A nanobody on the surface of the acyltransferase MnaT

The surface covered by this nanobody consisted of the exposed side of a helix, the loop leaving it, and a neighboring patch rich in charged residues. It belonged to MnaT, a bacterial L-amino acid N-acyltransferase. All structures here were computed, and every effect on binding is an estimate drawn from them, with no experiment behind it.

Target sequence: MSIRFARKADCAAIAEIYNHAVLYTAAIWNDQTVDADNRIAWFEARTLAGYPVLVSEENGVVTGYASFGDWRSFDGFRHTVEHSVYVHPDHQGKGLGRKLLSRLIDEARDCGKHVMVAGIESQNQASLHLHQSLGFVVTAQMPQVGTKFGRWLDLTFMQLQLDERTEPDAIG

Starting nanobody: QVQLQESGGGLVQAGGSLRLSCAASGNIFSISVMGWYRQAPGKEREFVAGISGDRTNYADSVKGRFTISRDNAKNTVYLQMNSLKPEDTAVYYCAAAFRMEYLLYWGQGTQVTVSS

Computed backbone of the complex, before any changes:
């Protein structure tokens, strides 16, 4: 098993993992599946922005992926990213989520970011525990802000401070 | 919605220089990243350079030779291409995205041909 930067050729596998989360989990609060071309466009947008996409791979098979993007649209948020980490359903329970997220945190630091935000469905105790074990702290709980499968969903935000800058635009 | 217009392509000798421009127009509020991809005949489109605010990033194959810059007042991005090589021959596409979008808007492309 290895973690590497994604390539365009990985986007079909990324779409498969994304679509499973859409169809069968509360991890993605959308019901629209995507094709490989959609994920290629997403990958190209991440690449243009200088934001890496990571994949985990075993024997030529993509087993998970991770990425981050801008948290909010206004320029004042430019030092903050929000991430996503997904593991293929057949490869869960093997610590892949931790390995992907740990490497993604390093990449966000290398991009010069100050804060990483995670938005987690509040009943996902495994994800909450994983993030806490990596130093994220809960900073907001927003009840009933989402819906899926005919249910109200609560959102928990967690944050990780990525650097110790006292001023946002200090020359490094 | 958003339209991207490239200019500055052409034929140049190896070792030479070109400067590409891409002007964004239309509904351009909140364009957060702009940059360049390129596609050589028979090859997949590949990343060249991107700029978001003051932060730039480059493909390894062009680092040190190409410089991206942006004029925010004009919503125009520039690609200064120095020390051009025959392998830089491609159609160069301008790309742009709004901060929260995960899809790119594309220009029509401009041909760059580097002769040996």
């Amino acid at each position: 098993m290895s973690i590497r930067f994604a390539r365009k050729a990985d986007c079909a596998a990324i779409a498969e993992i994304y679509n499973h989360a859409v169809l069968y989990t509360a991890a993605i609060w959308n019901d629209q599946t995507v094709d490989a071309d959609n994920r290629i466009a997403w990958f190209e947008a991440r690449t243009l922005a200088g934001y890496p996409v990571l994949v985990s791979e075993e024997n030529g098979v993509v087993t998970g992926y991770a990425s981050f993007g801008d948290w909010r649209s206004f320029d004042g948020f430019r030092h903050t990213v929000e991430h996503s980490v997904y593991v293929h359903p057949d490869h869960q329970g093997k610590g892949l989520g931790r390995k992907l997220l740990s490497r993604l945190i390093d990449e966000a630091r290398d991009c010069g970011k100050h804060v990483m935000v995670a938005g987690i469905e509040s009943q996902n105790q495994a994800s909450l525990h994983l993030h806490q074990s990596l130093g994220f702290v809960v900073t907001a709980q927003m009840p009933q802000v989402g819906t899926k499968f005919g249910r109200w969903l609560d959102l928990t935000f967690m944050q990780l401070q990525l650097d110790e800058r006292t001023e946002p635009d200090a020359i490094g | 919605q958003v339209q991207l217009q490239e200019s500055g392509g052409g034929l140049v000798q190896a070792g030479g220089s070109l400067r590409l421009s891409c002007a964004a127009s239309g509904n351009i509020f909140s364009i957060s990243v702009m940059g360049w991809y390129r596609q050589a005949p028979g090859k997949e489109r590949e990343f060249v350079a991107g700029i978001s605010g003051d932060r730039t990033n480059y493909a390894d194959s062009v680092k040190g030779r190409f410089t991206i810059s942006r004029d925010n007042a004009k919503n125009t991005v520039y690609l200064q291409m120095n020390s051009l090589k025959p392998e830089d021959t491609a159609v160069y596409y301008c790309a742009a995205a709004f901060r929260m979008e995960y899809l790119l808007y594309w220009g029509q492309g401009t041909q760059v041909t580097v002769s040996s």

Residues are numbered sequentially along each chain, not by an antibody scheme. At the start, the binder's framework residues Y37 and F47 lay against the target's helix around E44, T47 and L48. CDR2 met the end of that helix and the following loop, while CDR3 reached from target W42 across to D70 and D75. Each candidate was made from, and compared with, the parent sequence, meaning the best design up to that point.

The binder was first changed by N to K at position 57 in CDR2 and Y to F at position 102 in CDR3. What followed for predicted binding was severe impairment. Binder N57 had hydrogen-bonded to the backbone of target T47, whereas lysine only rested against target G50. F102 kept tyrosine's contact with target W42 but lost R46. A short amide may suit that backbone better than a long, flexible amine, although the replacements were not separated.

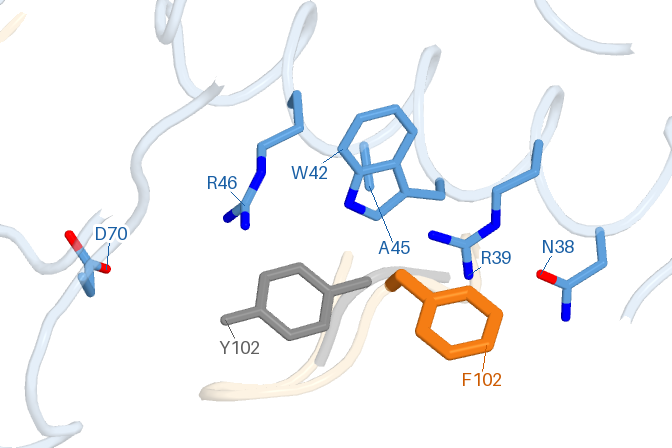
Y to F at position 102 beside target W42, A45 and R46, with the old side chain gray, the new one orange and target residues blue. These views use one predicted model apiece and draw its polar contacts as dashes; only those that persist from model to model count as bonds in the text.

The next replacements were G to W at position 35 in CDR1, R to Q at position 55 in CDR2, and Y to F at position 102. The modeled hold on the target was much looser. No reliable arrangement of the complex emerged. Binder G35 had only grazed target L48, and R55 had hydrogen-bonded to target Y51 and the A49 backbone. Crowding by tryptophan and the shorter reach of glutamine were both possible causes.

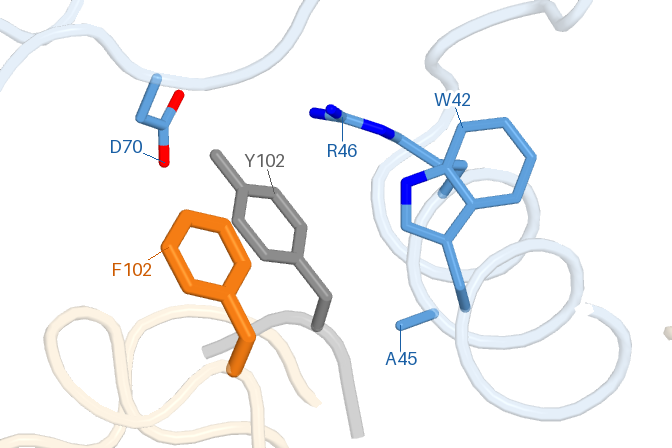
Y to F at position 102, laid onto the parent's pose near target W42 and R46.

With A to V at position 96, Y to F at position 102 and L to R at position 104, all in CDR3, predicted binding was essentially unaffected. V96, like alanine, hardly met target L48. F102 moved from target W42 to lie against A45, R46, A49 and Y51. R104 gave up leucine's contact with target L48 but formed a salt bridge with E44 and a backbone hydrogen bond with A41. Other small contacts appeared, while binder R45 lost its hydrogen bond to target K8. Gains and losses seemed to cancel, and the parent sequence stayed.

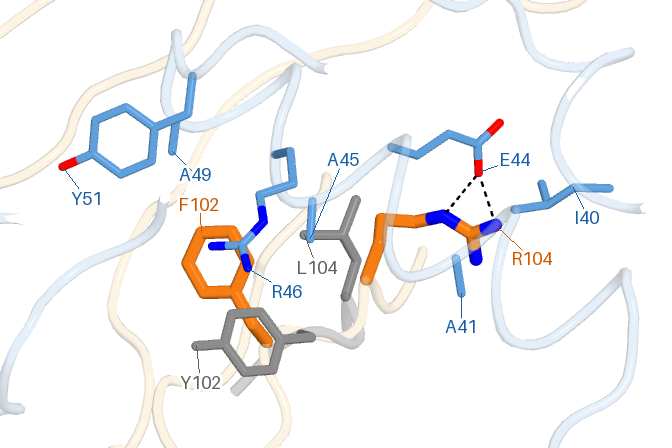
Y to F at position 102 and L to R at position 104, with target A41, E44, R46 and Y51.

A candidate with V to F at position 33 in CDR1, Y to N at position 102 and L to E at position 103 was predicted to perform far worse than the parent sequence. It could not be placed on the target with confidence. Binder V33 had sat against target L48 and A49, where a ring might not fit. Asparagine also removed the aromatic partner of target W42, and glutamate put a charge where L103 had skimmed target A41 and A45.

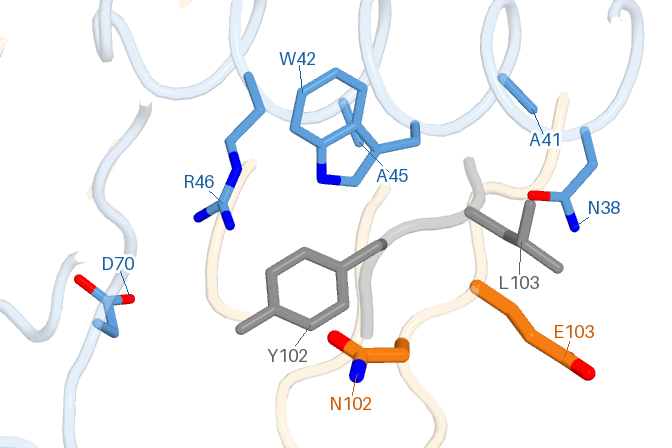
Y to N at position 102 and L to E at position 103, laid onto the parent's pose near target A41, W42 and R46.

The candidate carrying R to L at position 55 and L to R at position 104 behaved in the model as a compromised binder. Leucine could not make arginine's hydrogen bonds to target A49 and Y51, and merely brushed K113. R104 again left target L48 and paired with E44, while binder Y102 lost target R46. Since R104 had been tolerated in other company, suspicion fell on position 55.

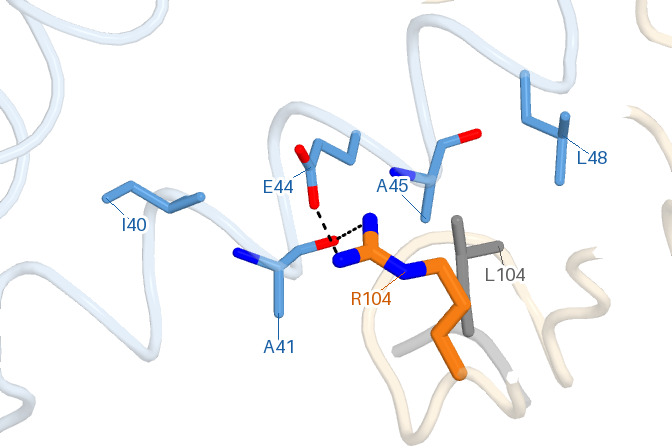
L to R at position 104, with target A41, E44 and L48.

For I to L at position 51 in CDR2 with Y to F at position 102, predicted affinity was about unaltered. Either side chain at 51 was marginal to target L48. F102 kept target W42 without R46, and binder R55 gained a hydrogen bond to the backbone of target G50. The parent sequence was retained. The tyrosine hydroxyl thus looked dispensable, which suggested that lysine at 57 had been the first candidate's problem.

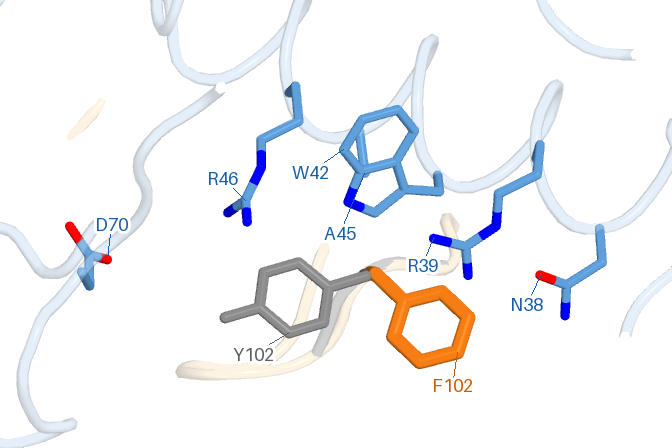
Y to F at position 102, with target W42, R46 and D70.

The binder was then changed by V to S at position 33 and G to D at position 53 in CDR2. The predicted result was enhancement. The smaller S33 kept target L48 and released A49, which binder S52 now touched. Glycine at 53 had made no lasting contact, but aspartate lay against target R78, despite the like charge of target D75 nearby. Binder R99 also reached R78, while losing a hydrogen bond to the target S73 backbone. Wider coverage of the charged patch may explain the gain. Both replacements entered the parent sequence.

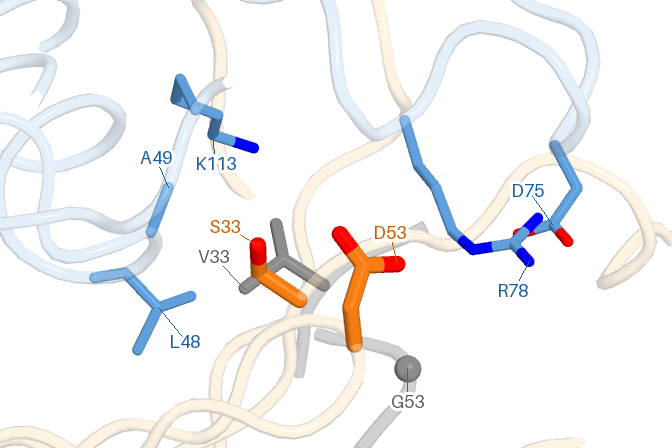
V to S at position 33 and G to D at position 53, with target L48, A49, D75 and R78.

Next came G to I at position 35, R to K at position 99 and L to F at position 103. The computed grip on the target was far weaker. The model found no dependable pose. Binder R99 had formed salt bridges with both D70 and D75 of the target, a span that lysine's single amine might not manage. Added bulk at 35 or 103, both previously at the fringe of contact, could equally have been responsible.

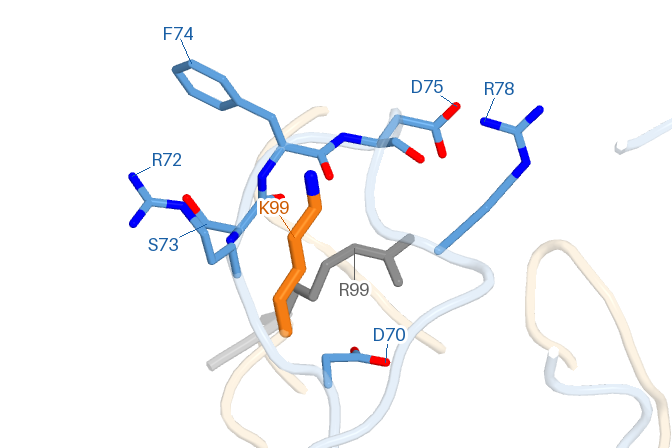
R to K at position 99, laid onto the parent's pose near target D70, D75 and R78.

With A to V at position 97 in CDR3 and Y to D at position 102, predicted binding suffered greatly. The placement of the binder became uncertain. Its A97 had been just within reach of target L48, and Y102 had rested on target W42. Either branching at 97 or exchanging the ring for a charge could have disturbed the fit against the helix.

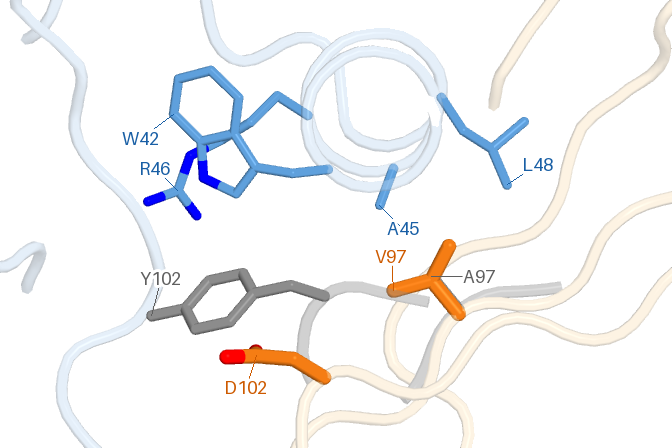
Y to D at position 102 and A to V at position 97, laid onto the parent's pose near target W42, R46 and L48.

The candidate with S to K at position 33 and Y to D at position 102 was expected to fall far short of the parent sequence. Again no credible complex formed. Lysine placed a long, charged chain where serine had met the hydrophobic target L48, while aspartate removed the ring beside target W42. Their effects could not be told apart.

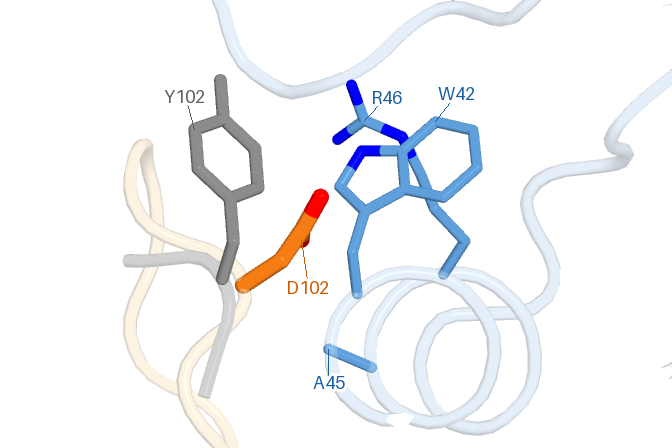
Y to D at position 102, laid onto the parent's pose near target W42, A45 and R46.

The candidate combining S to K at position 52 in CDR2, M to G at position 100 in CDR3 and Y to D at position 102 behaved in the model as an improved binder. K52 kept serine's contact with target A49, added Y51 and formed a salt bridge with D70. Methionine had lain along target D70 to S73, whereas G100 hydrogen-bonded to D70 through its backbone. D102 still touched target W42 and paired with R46. Binder R55 traded its hydrogen bonds with target A49 and Y51 for one to the C111 backbone, moving away from the like-charged K113.

Charge matching was a plausible explanation, though no replacement could be credited alone. Aspartate at 102 was evidently acceptable in this setting, so its earlier showings may have reflected its companions or the absence of K52 and G100. All three replacements were carried forward.

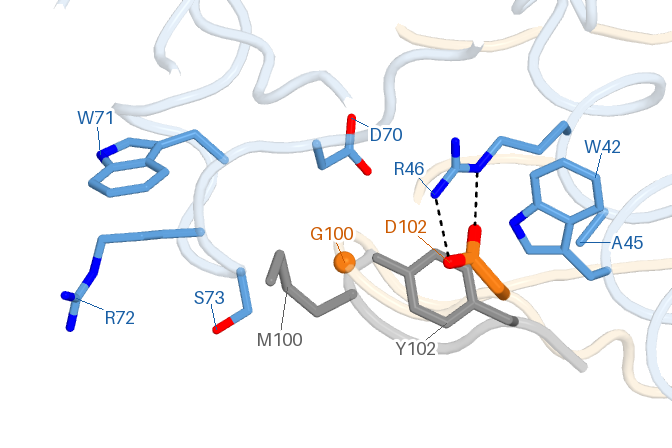
Y to D at position 102 and M to G at position 100, with target W42, R46, D70 and S73.

For K to P at position 52, E to S at position 101 in CDR3 and L to I at position 104, predicted affinity was compromised. Proline kept target A49 but lost Y51 and the salt bridge to D70. S101 brushed target A45, where glutamate had made no stable contact, and I104 preserved leucine's contacts. Binder R55 returned toward target A49 and K113, and binder E44 lost a salt bridge it had acquired with target K8. Removing the lysine seemed the likeliest cause.

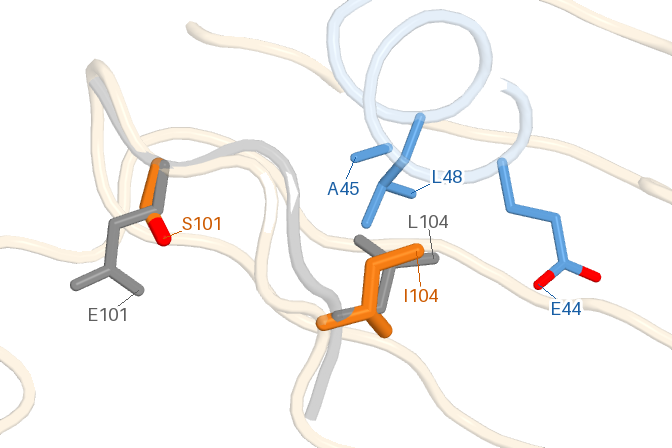
L to I at position 104 and E to S at position 101, with target E44, A45 and L48.

The binder was changed by G to V at position 35 and N to Q at position 57. Severe impairment of binding was predicted. The complex had no well-defined geometry. In the parent sequence, N57 now hydrogen-bonded to the backbone of target L48. Glutamine's extra carbon may have misplaced the amide, or valine may have crowded L48.

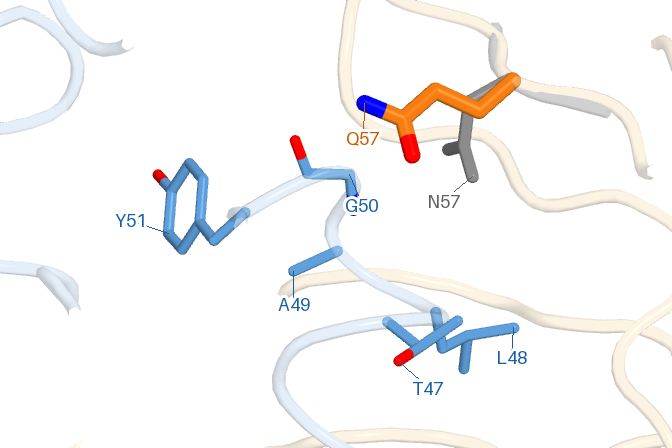
N to Q at position 57, laid onto the parent's pose near target T47, L48 and G50.

Another candidate had G to A at position 35, G to S at position 50 in CDR2 and R to Q at position 55. Its modeled hold was much looser. No trustworthy pose was obtained. Both binder glycines had bordered target L48, where even small side chains might intrude. Glutamine may also have been too short to keep R55's hydrogen bonds to the backbone of target D110 and C111.

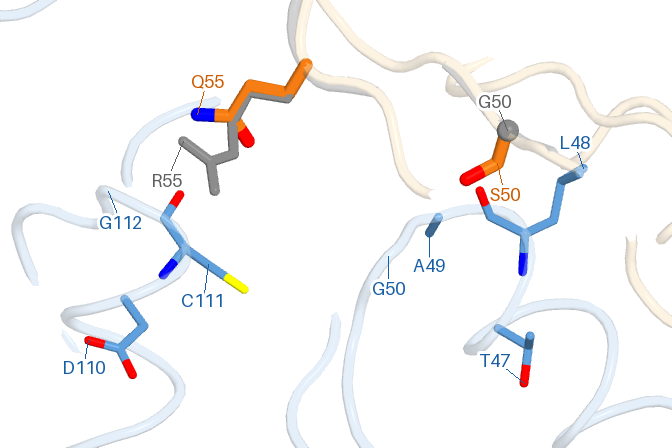
R to Q at position 55 and G to S at position 50, laid onto the parent's pose near target L48, D110 and C111.

With S to A at position 33, K to A at position 52 and L to V at position 104, computed binding suffered badly. The nanobody settled in a different position. A33 met target A45 instead of L48, and A52 lay on L48, having lost A49, Y51 and the salt bridge to D70. V104 left target E44, A45 and L48 for N38, A41 and W42. Losing the lysine and shortening the leucine may have removed anchors that kept the binder in register.

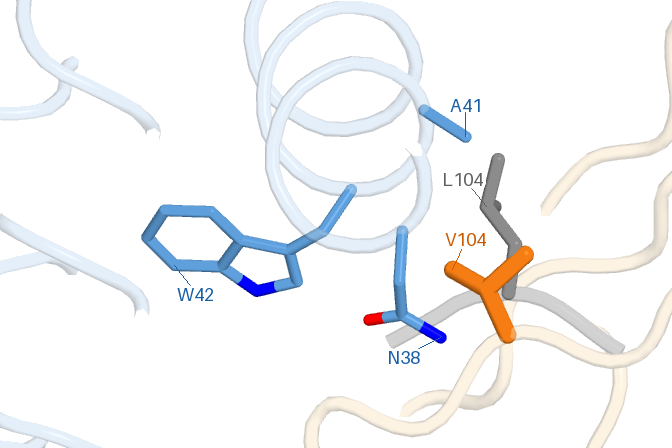
L to V at position 104, with the old binder laid onto the new pose near target N38, A41 and W42.

The candidate with G to Y at position 50 and R to Y at position 55 was predicted to perform far below the parent sequence. Its position on the target remained unresolved. One ring filled the glycine's space beside target L48, and the other displaced the guanidinium that had bonded to the backbone of target D110 and C111. Either could have been enough.

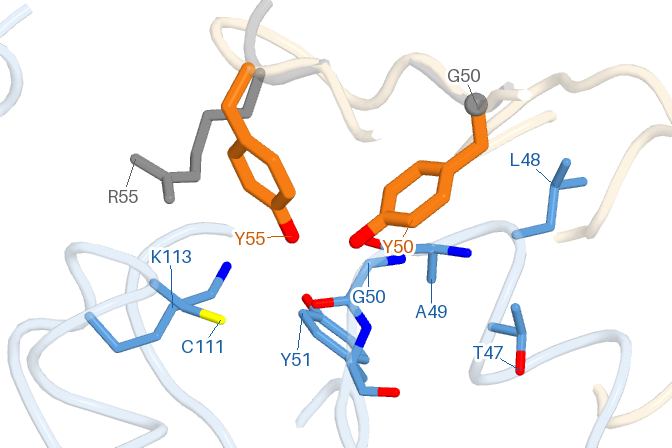
R to Y at position 55 and G to Y at position 50, laid onto the parent's pose near target L48, Y51 and C111.

The candidate bearing M to L at position 34 in CDR1, G to V at position 35 and N to Q at position 57 behaved in the model as a badly compromised binder. It too lacked a convincing pose. Binder M34 had been peripheral to target L48, and leucine there did not rescue the pair tried earlier, with its possible crowding at 35 and overlong amide at 57.

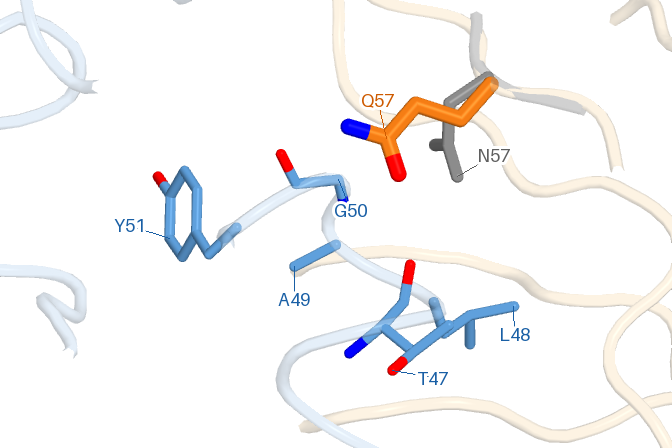
N to Q at position 57, laid onto the parent's pose near target L48, G50 and Y51.

For R to Y at position 99 and G to Y at position 100, predicted affinity was reduced. Y99 kept target D70 and S73 and hydrogen-bonded to the S73 backbone, but lost R78 and the salt bridge to D75. Y100 exchanged glycine's bond to target D70 for packing along W71 to S73 and hydrogen bonds to that backbone. Binder S33 slid from target L48 to A49. The new aromatic contacts apparently did not repay the lost interactions with the acidic residues.

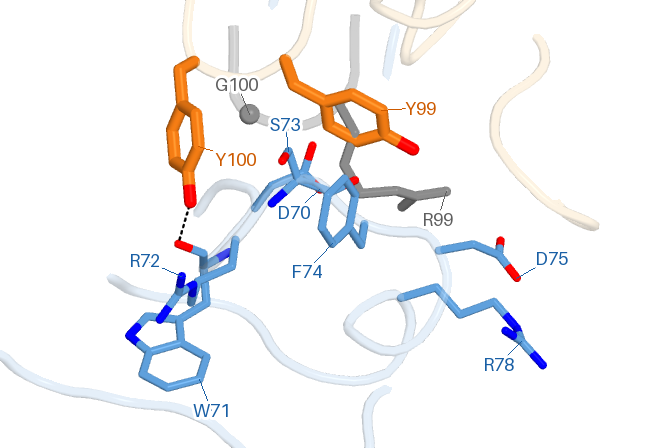
R to Y at position 99 and G to Y at position 100, with target D70, W71, S73 and D75.

The best design overall therefore carried V to S at position 33, S to K at position 52, G to D at position 53, M to G at position 100 and Y to D at position 102. It was predicted to bind far better than the starting nanobody, with a confidently modeled interface.

Best sequence: QVQLQESGGGLVQAGGSLRLSCAASGNIFSISSMGWYRQAPGKEREFVAGIKDDRTNYADSVKGRFTISRDNAKNTVYLQMNSLKPEDTAVYYCAAAFRGEDLLYWGQGTQVTVSS

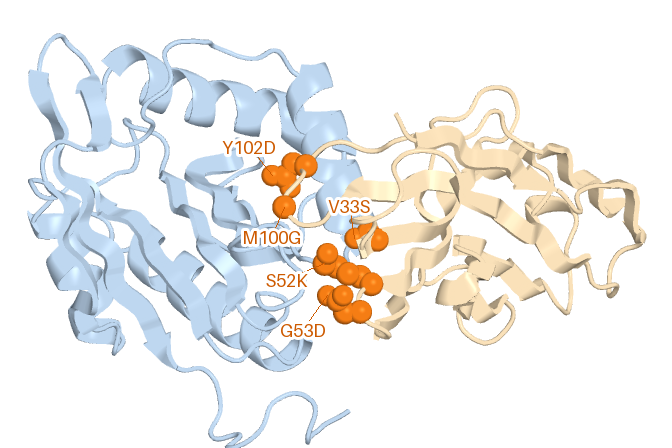
The whole final complex, with the target pale blue, the binder pale orange and side chains that differ from the start as orange spheres.

For this target, the predictions favored a close fit around the helix. Binder Y37, F47 and L104 enclosed target L48, with a small serine at 33, while binder Y37, R45 and W106 engaged target E44. Around that center they favored complementary charges: binder K52 against target D70, R99 against D75, D102 against R46, E44 against K8, and D53 near R78. Exposed target backbone was best served by binder N57 at L48 and R55 at D110 and C111, and glycine at 100 offered its own backbone to target D70.

The predictions argued against any side chain at binder positions 35 and 50, a large one at 33, and replacing K52, R55, N57 or R99. Because replacements always came in groups, these preferences are inferences about combinations, and any one position may be more tolerant than it appeared.